Engineer: The surface this binder covers is a patch of helices and loops on ribosomal RNA large subunit methyltransferase H from Streptococcus pneumoniae.

The target sequence is: MKIKVVTVGKLKEKYLKDGIAEYSKRISRFAKFEMIELSDEKTPDKASESENQKILEIEGQRILSKIADRDFVIVLAIEGKTFFSEEFSKQLEETSIKGFSTLTFIIGGSLGLSSSVKNRANLSVSFGRLTLPHQLMRLVLVEQIYRAFTIQQGFPYHK

The starting minibinder, 64 residues long, is: MSPRAVWEKKYAELEAVGDEIMAVANGPPGAESAREFDRLLAQFSDLMDEMQEAYRRYLEALAQ

This is the structural model for those sequences.
């Protein structure tokens, strides 16, 4: 199975990039793993609701262009289903057993996700209703994906 | 302390460590900063587990 993580916005922080790279390397030992970093739209500090929706639409179309019709799509959203690490590990395993060849995770930019992306999603997930910066959420996601594999393999990482 | 209060305390601790991680990530690079980032990341990971467990116990208490 292939795991694909599609994110909006360029990661600028050195230590976040380094941390994500380390977890990506660890994940690659269990599955084919790809990170796709999409350009964001510049958001003015005092953008109107109309301007925000336009930005979301543009970012949403970029996201959709990276999703194949047969991808199982998971969006990270605060309103999503709360998964504990064991439940998340089981969800990833069940998706593979059901015959999906690609599992695609979506993290939106600072404005979140367009309705078109949310409507495409097969599942919406939250990690305990965390409202962290989207840059930190990338690190959280890749750590949770790695943790899910260690649970499946019985590795002494999850405790 | 009530299960809800335990969960809320863990959630606040997790957010605080997240803030520290971002502060280090936005600060000057160096060997000392790299060690601090790694320490905070390990702390964040442990707190995530503790927060998830506290939330599970809160949900169990609601079901009783």
């Amino acid at each position: 199975m292939k795991i694909k993580v599609v994110t909006v916005g360029k990661l600028k922080e050195k230590y976040l990039k380094d941390g994500i790279a380390e977890y990506s390397k660890r994940i690659s030992r269990f599955a084919k793993f790809e990170m796709i970093e999409l350009s964001d739209e510049k958001t003015p500090d005092k953008a109107s609701e109309s301007e925000n929706q336009k930005i979301l639409e543009i970012e949403g179309q970029r996201i959709l262009s990276k999703i194949a019709d047969r991808d199982f799509v998971i969006v990270l959203a605060i309103e999503g289903k709360t998964f504990f690490s064991e439940e998340f590990s089981k969800q990833l395993e069940e998706t593979s057993i059901k015959g999906f060849s690609t599992l695609t995770f979506i993290i939106g930019g600072s404005l979140g996700l367009s309705s078109s992306v949310k409507n495409r999603a097969n599942l919406s997930v939250s990690f305990g209703r965390l409202t962290l910066p989207h840059q930190l959420m990338r690190l959280v996601l890749v750590e949770q994906i790695y943790r899910a594999f260690t649970i499946q393999q019985g590795f002494p990482y999850h405790k | 302390m009530s299960p809800r209060a335990v969960w809320e305390k863990k959630y606040a601790e997790l957010e605080a460590v997240g803030d520290e991680i971002m502060a280090v990530a936005n600060g000057p690079p160096g060997a000392e900063s790299a060690r601090e980032f790694d320490r905070l990341l390990a702390q964040f990971s442990d707190l995530m587990d503790e927060m998830q467990e506290a939330y599970r116990r809160y949900l169990e208490a609601l079901a009783q």

Analyst: Every structure here is modelled, and every effect on binding is a prediction drawn from those models, not a measurement. Each round is compared with the baseline, meaning the best design so far.

Engineer: Take Y11R, in the binder's first helix. Is that variant a poorer binder than the starting design?

Analyst: No, it is predicted to bind better. Like tyrosine, arginine hydrogen-bonds to the backbone of target R129 and rests against L130, though it gives up the packing on R129. The benefit may be indirect, since binder E15 gains a hydrogen bond to the target's T131 backbone and binder M22 meets P133. Y11R enters the baseline.

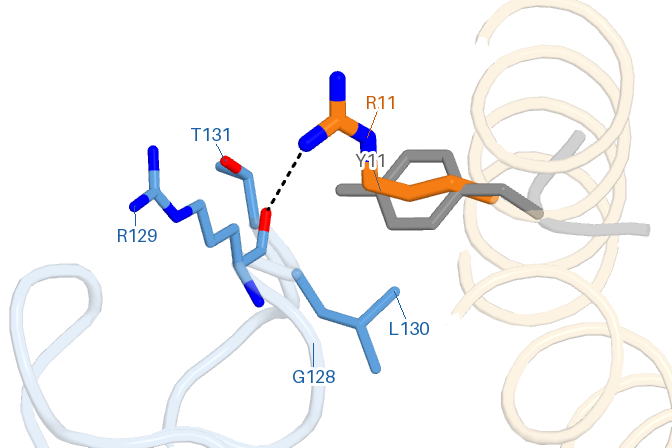
Y11R, with the old side chain gray, the new one orange, and target G128, R129, L130 and T131 blue. Only one of the repeated predictions is pictured each time, with dashes for its possible hydrogen bonds; the discussion ignores those that don't recur across predictions.

Engineer: In which direction does A34Y, in the second helix, push binding?

Analyst: Steeply downward, in the prediction. The new ring touches target Y15, but the hydrogen bond from the binder's backbone to Y15 disappears, as does binder M22's contact with target E13. A bulky ring here probably disturbs the close fit around Y15.

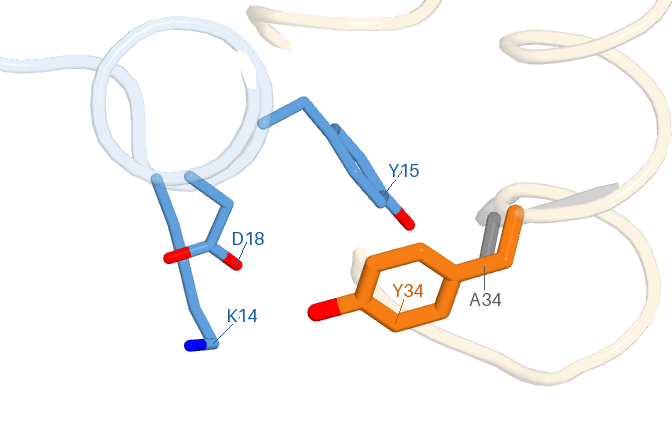
A34Y beside target K14, Y15 and D18.

Engineer: How does R56N, late in the second helix, alter the way the binder recognises the target?

Analyst: Predicted recognition worsens greatly. In the baseline, R56 lies against target F84, and in the starting design it also forms a salt bridge with E86. The variant cannot be placed reliably, so it is only an inference that short, neutral asparagine lacks the necessary reach or charge.

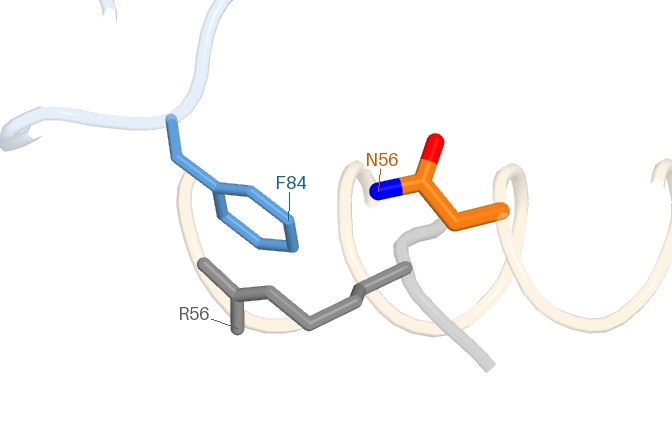
R56N beside target F84.

Engineer: Is F37R, in the second helix, tolerated without loss of affinity?

Analyst: No, a large loss of affinity is predicted. Binder F37 sits against target Y15 and L16, while the arginine variant has no dependable binding arrangement. Burying a charge against those aromatic and aliphatic side chains is likely to be costly.

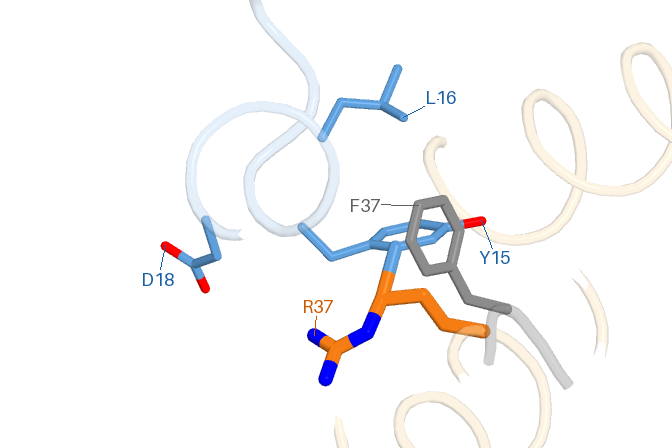
F37R with target Y15, L16 and D18.

Engineer: Suppose someone swaps in F44V, midway along that helix. Is that an upgrade for binding?

Analyst: No, it is a major predicted downgrade. Phenylalanine spans target L132 and V140, whereas valine only grazes V140. Binder M48 also loses target L130, although binder I21 picks up L136. Valine is hydrophobic too, but seems too small to cover this patch.

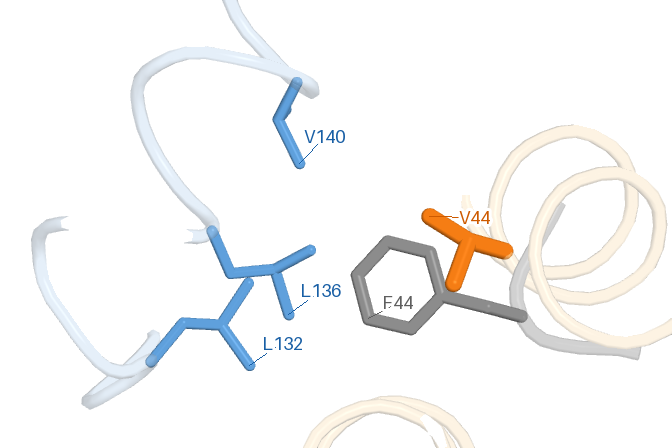
F44V with target L132, L136 and V140.

Engineer: Following R11M, how does the binder compare with the baseline?

Analyst: It is expected to bind worse. Methionine lies along target G128 and R129, but loses the L130 contact and cannot donate a side-chain hydrogen bond to the R129 backbone. A bond gained between binder S45 and target R147 does not make up the difference. Position 11 appears to benefit from a long hydrogen-bond donor, and R11 stays.

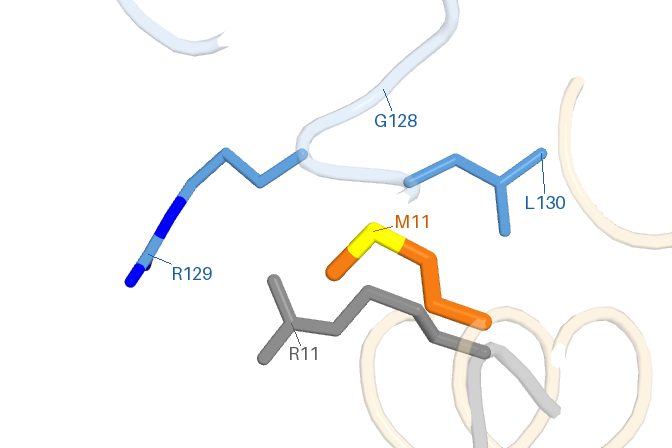
R11M near target G128, R129 and L130.

Engineer: Is the S33W variant, altered early in the second helix, a poorer binder than the baseline?

Analyst: Yes, far poorer by prediction. Serine touches target Y15; tryptophan touches both Y15 and D18, and the binder shifts position. Some new contacts form, but binder E15 loses its bond to target T131, and binder M22 leaves E13 and P133. Making room for the large ring apparently costs more than it returns.

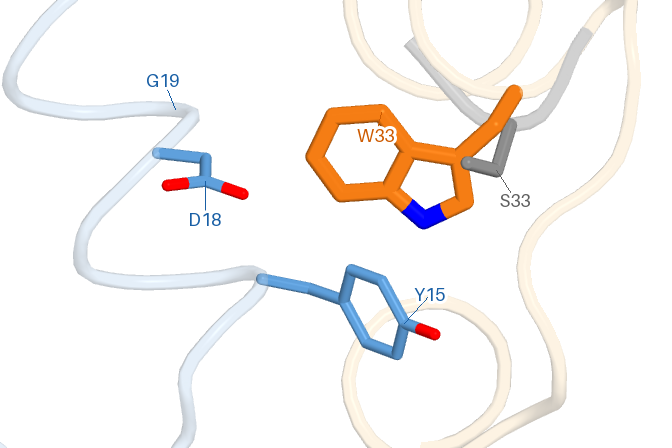
S33W with target Y15, D18 and G19, the old binder superimposed on the new pose.

Engineer: Which way does Q52A, in the second helix, push binding?

Analyst: Sharply downward, as computed. Q52 only brushes target F83, F84, S85 and Q144, yet with alanine the binder finds no convincing placement. Those light contacts do not explain so large an effect.

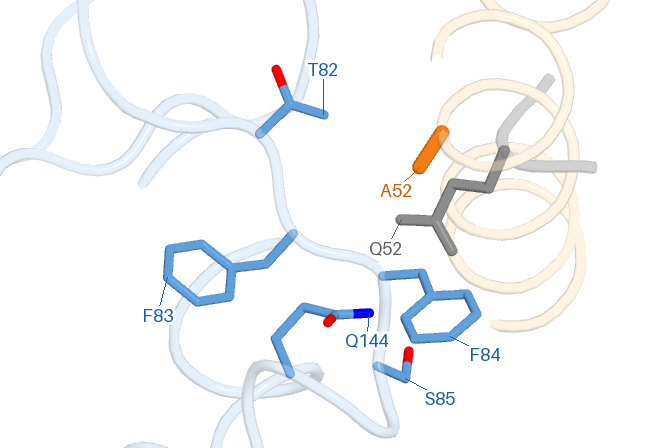
Q52A among target T82, F83, F84, S85 and Q144.

Engineer: What does Y55N, a turn further along, do to recognition?

Analyst: Modelled recognition becomes much worse. Tyrosine covers target T82 and F84, but asparagine keeps no stable contact, probably because it is too short. Binder M22 and M48 also lose touch with target E13 and L130, respectively.

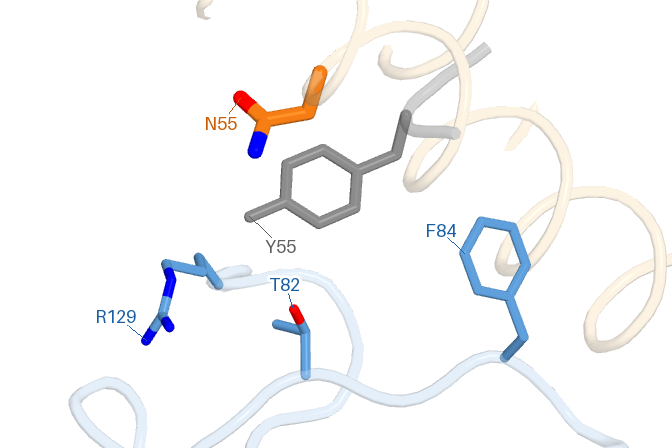
Y55N near target T82, F84 and R129.

Engineer: Can the second helix take L41W without losing affinity?

Analyst: Yes, and predicted affinity even improves greatly. Leucine contacts only target L139. Tryptophan keeps that contact, extends to Y23, V140 and E143, and hydrogen-bonds to Y23. Its broad ring, which carries an NH donor, seems well suited to a hydrophobic patch with a polar edge, even though binder M22 loses target P133 and Q135. The baseline becomes Y11R/L41W.

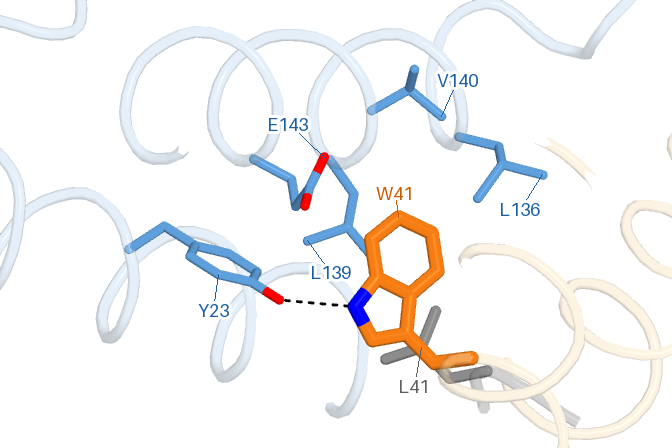
L41W with target Y23, L136, L139, V140 and E143.

Engineer: Would swapping in A34K be an upgrade?

Analyst: No, the prediction is more of a wash. Lysine preserves both the backbone hydrogen bond and the packing with target Y15, and binder M22 regains target P133. A flexible chain apparently fits where tyrosine's ring does not. The baseline keeps alanine in this round.

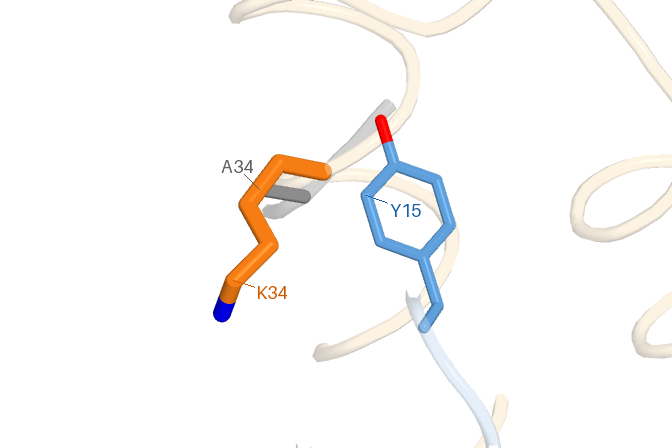
A34K beside target Y15.

Engineer: Following A25D/S33Y/F37M, which involves both helices, how does binding compare with the baseline?

Analyst: It is predicted to be far worse. In the baseline, binder A25 touches target E13, S33 hydrogen-bonds to target Y15, and F37 rests on target Y15 and L16. The variant has no trustworthy pose. Charge repulsion near E13, crowding at Y15 and loss of the phenyl ring are all plausible, but no single replacement can be blamed.

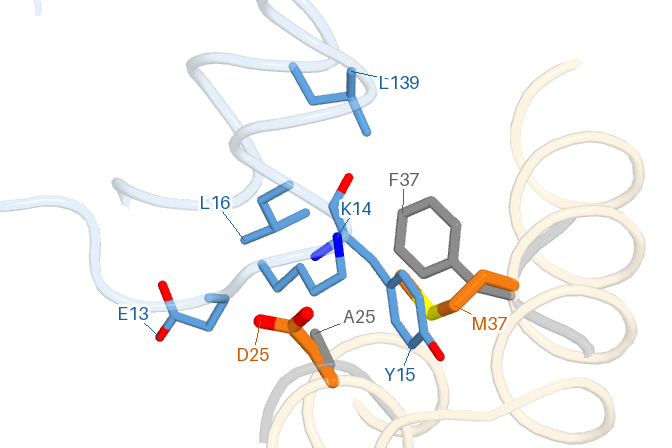
F37M and A25D with target E13, K14, Y15, L16 and L139, the variant superimposed on the earlier design's pose.

Engineer: Is the Y55E variant a poorer binder than the baseline?

Analyst: No, it is predicted to be about equivalent, and is not carried forward. Glutamate loses target T82 but still reaches F84, while binder M22 gains target Q135 and binder M48 gains F127. Reaching F84 may matter more than having a ring, although the comparison with asparagine is imperfect because the baseline now includes W41.

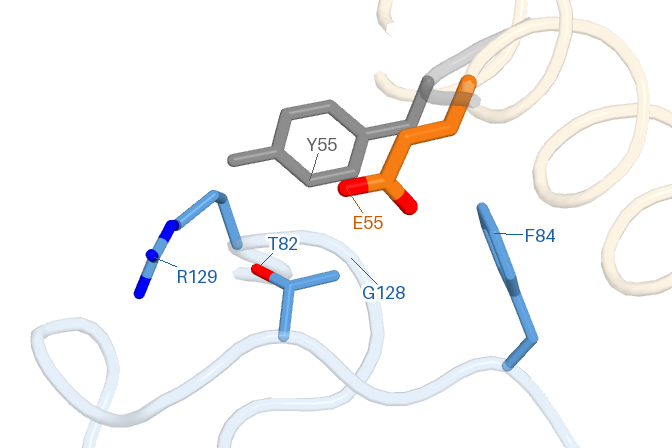
Y55E with target T82, F84, G128 and R129.

Engineer: In which direction does Y55Q move binding?

Analyst: Nowhere much; predicted binding stays put, and so does the baseline. Glutamine retains both target T82 and F84, and binder M22 adds target P133. This again suggests that length counts here, and that charge makes little difference.

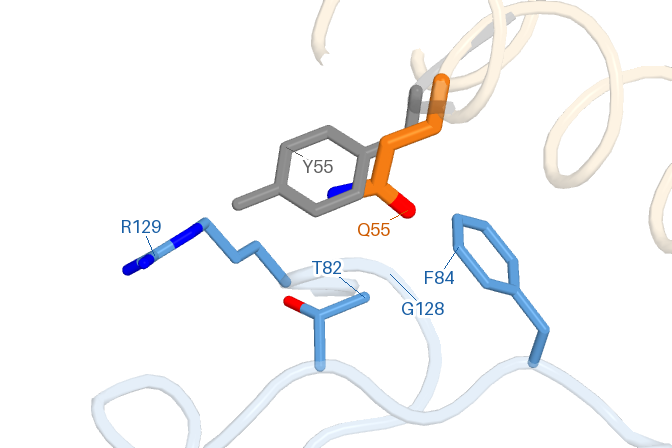
Y55Q with target T82, F84, G128 and R129.

Engineer: How does M22I/A34P/M48V, spread over both helices, alter recognition?

Analyst: Computed recognition deteriorates badly, with no credible bound arrangement. In the baseline, M22 contacts target E13 and L16, A34 bonds through its backbone to target Y15, and M48 contacts target L130. Proline can distort a helix, and beta-branched isoleucine and valine have less reach than methionine, but this round cannot separate those effects.

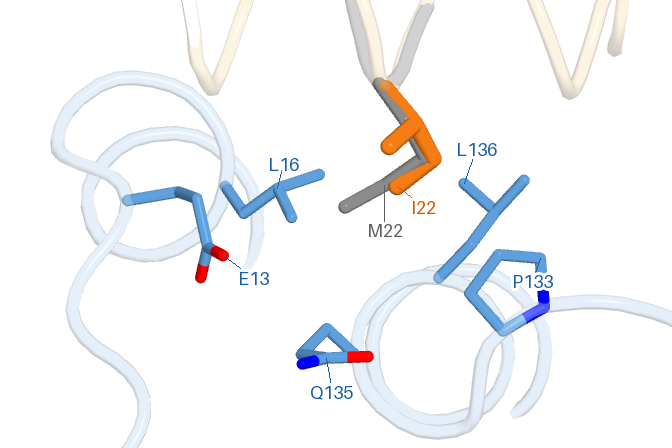
M22I near target E13, L16, P133, Q135 and L136.

Engineer: Is Q52H tolerated without loss of affinity?

Analyst: No, expected affinity falls a long way. In this baseline, Q52 lies against target F84 and hydrogen-bonds to the S85 backbone; the histidine variant cannot be positioned with confidence. Together with the alanine result, this suggests that the site needs glutamine's particular reach and amide geometry.

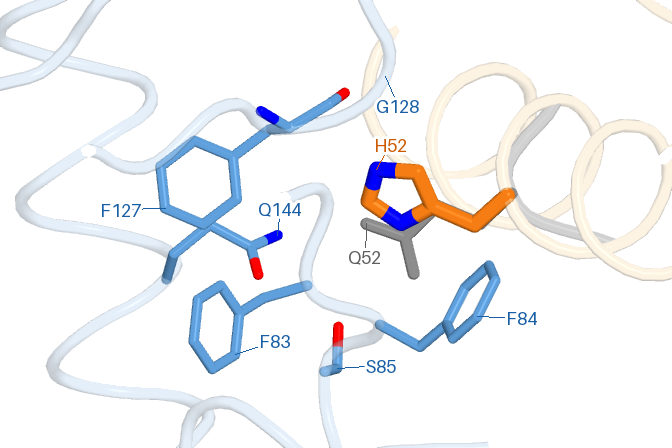
Q52H with target F83, F84, S85, F127, G128 and Q144, the variant superimposed on the earlier design's pose.

Engineer: Suppose A34K/M48F/Y55M goes into the second helix. Is that an upgrade?

Analyst: Yes, a predicted upgrade. K34 keeps the interactions with target Y15. F48 retains target L130 and adds F127 and Q144, while M55 retains target T82 and F84 and adds G128. Binder W7 also gains target G128, and binder M22 gains P133 and Q135. Since A34K alone is neutral, fuller packing at 48 or 55 is a reasonable explanation, but neither replacement is isolated. All three join the baseline.

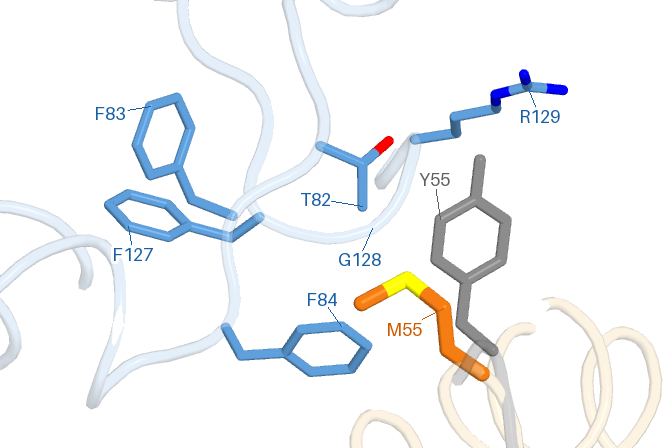
Y55M among target T82, F83, F84, F127, G128 and R129.

Engineer: Following N26E, at the end of the first helix, how does the binder compare with the baseline?

Analyst: It is predicted to bind comparably. Asparagine only skims target E13, and glutamate puts a like charge close to it. Binder M22 trades target E13 for L136. Any repulsion seems mild, perhaps because the site is peripheral, and N26 stays.

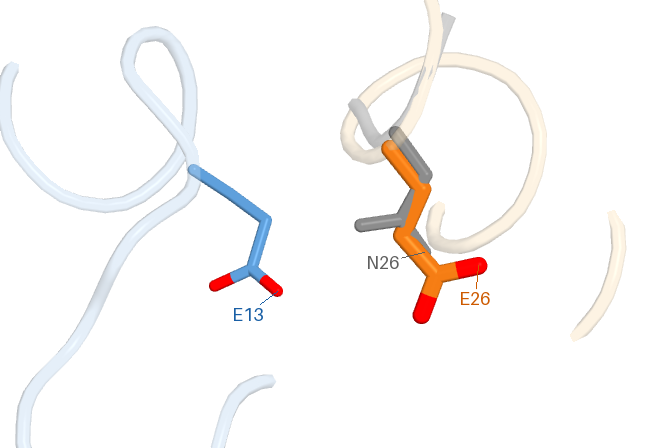
N26E beside target E13.

Engineer: Which design comes out best overall?

Analyst: Y11R/A34K/L41W/M48F/Y55M, which has a confidently modelled interface and is predicted to bind far better than the start.

Its sequence is: MSPRAVWEKKRAELEAVGDEIMAVANGPPGAESKREFDRLWAQFSDLFDEMQEAMRRYLEALAQ

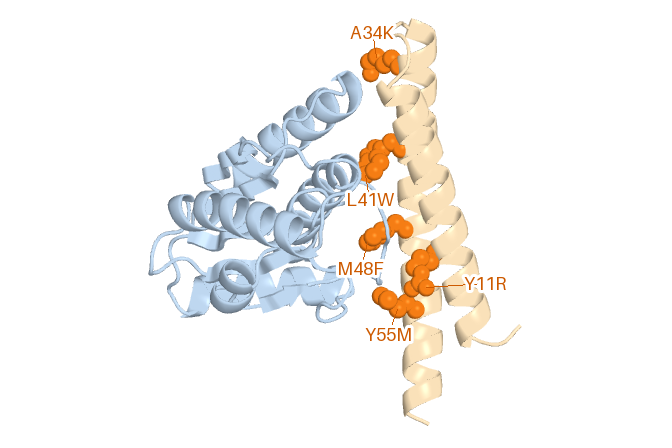
The whole final complex, with the target pale blue, the binder pale orange, and side chains that differ from the start as orange spheres.

Engineer: What does this target want from a binder?

Analyst: The predictions favor large hydrophobic side chains along the binder's second helix. F37 covers target Y15 and L16, W41 spans target L139 and V140 while bonding to Y23, and F44 covers target L132 and V140. F48 extends that stripe toward target F127 and L130, though its support comes from a combined replacement.

Around that core, they favor polar side chains with reach. Arginine does best of the residues tried at binder position 11, beside target L130, although its bond to R129 is absent from the final model. In that model, binder Q52 bonds to the backbones of target F83, S85 and F127, and binder R56 lies on F84 and pairs with E86. Binder position 55 accepts varied chemistry, apparently provided it reaches target F84.

The predictions argue against shrinking binder F44, Q52 or R56, and against histidine at 52, asparagine at 55 or arginine at 37. They also disfavor bulky rings at binder positions 33 and 34, where the helix fits closely around target Y15.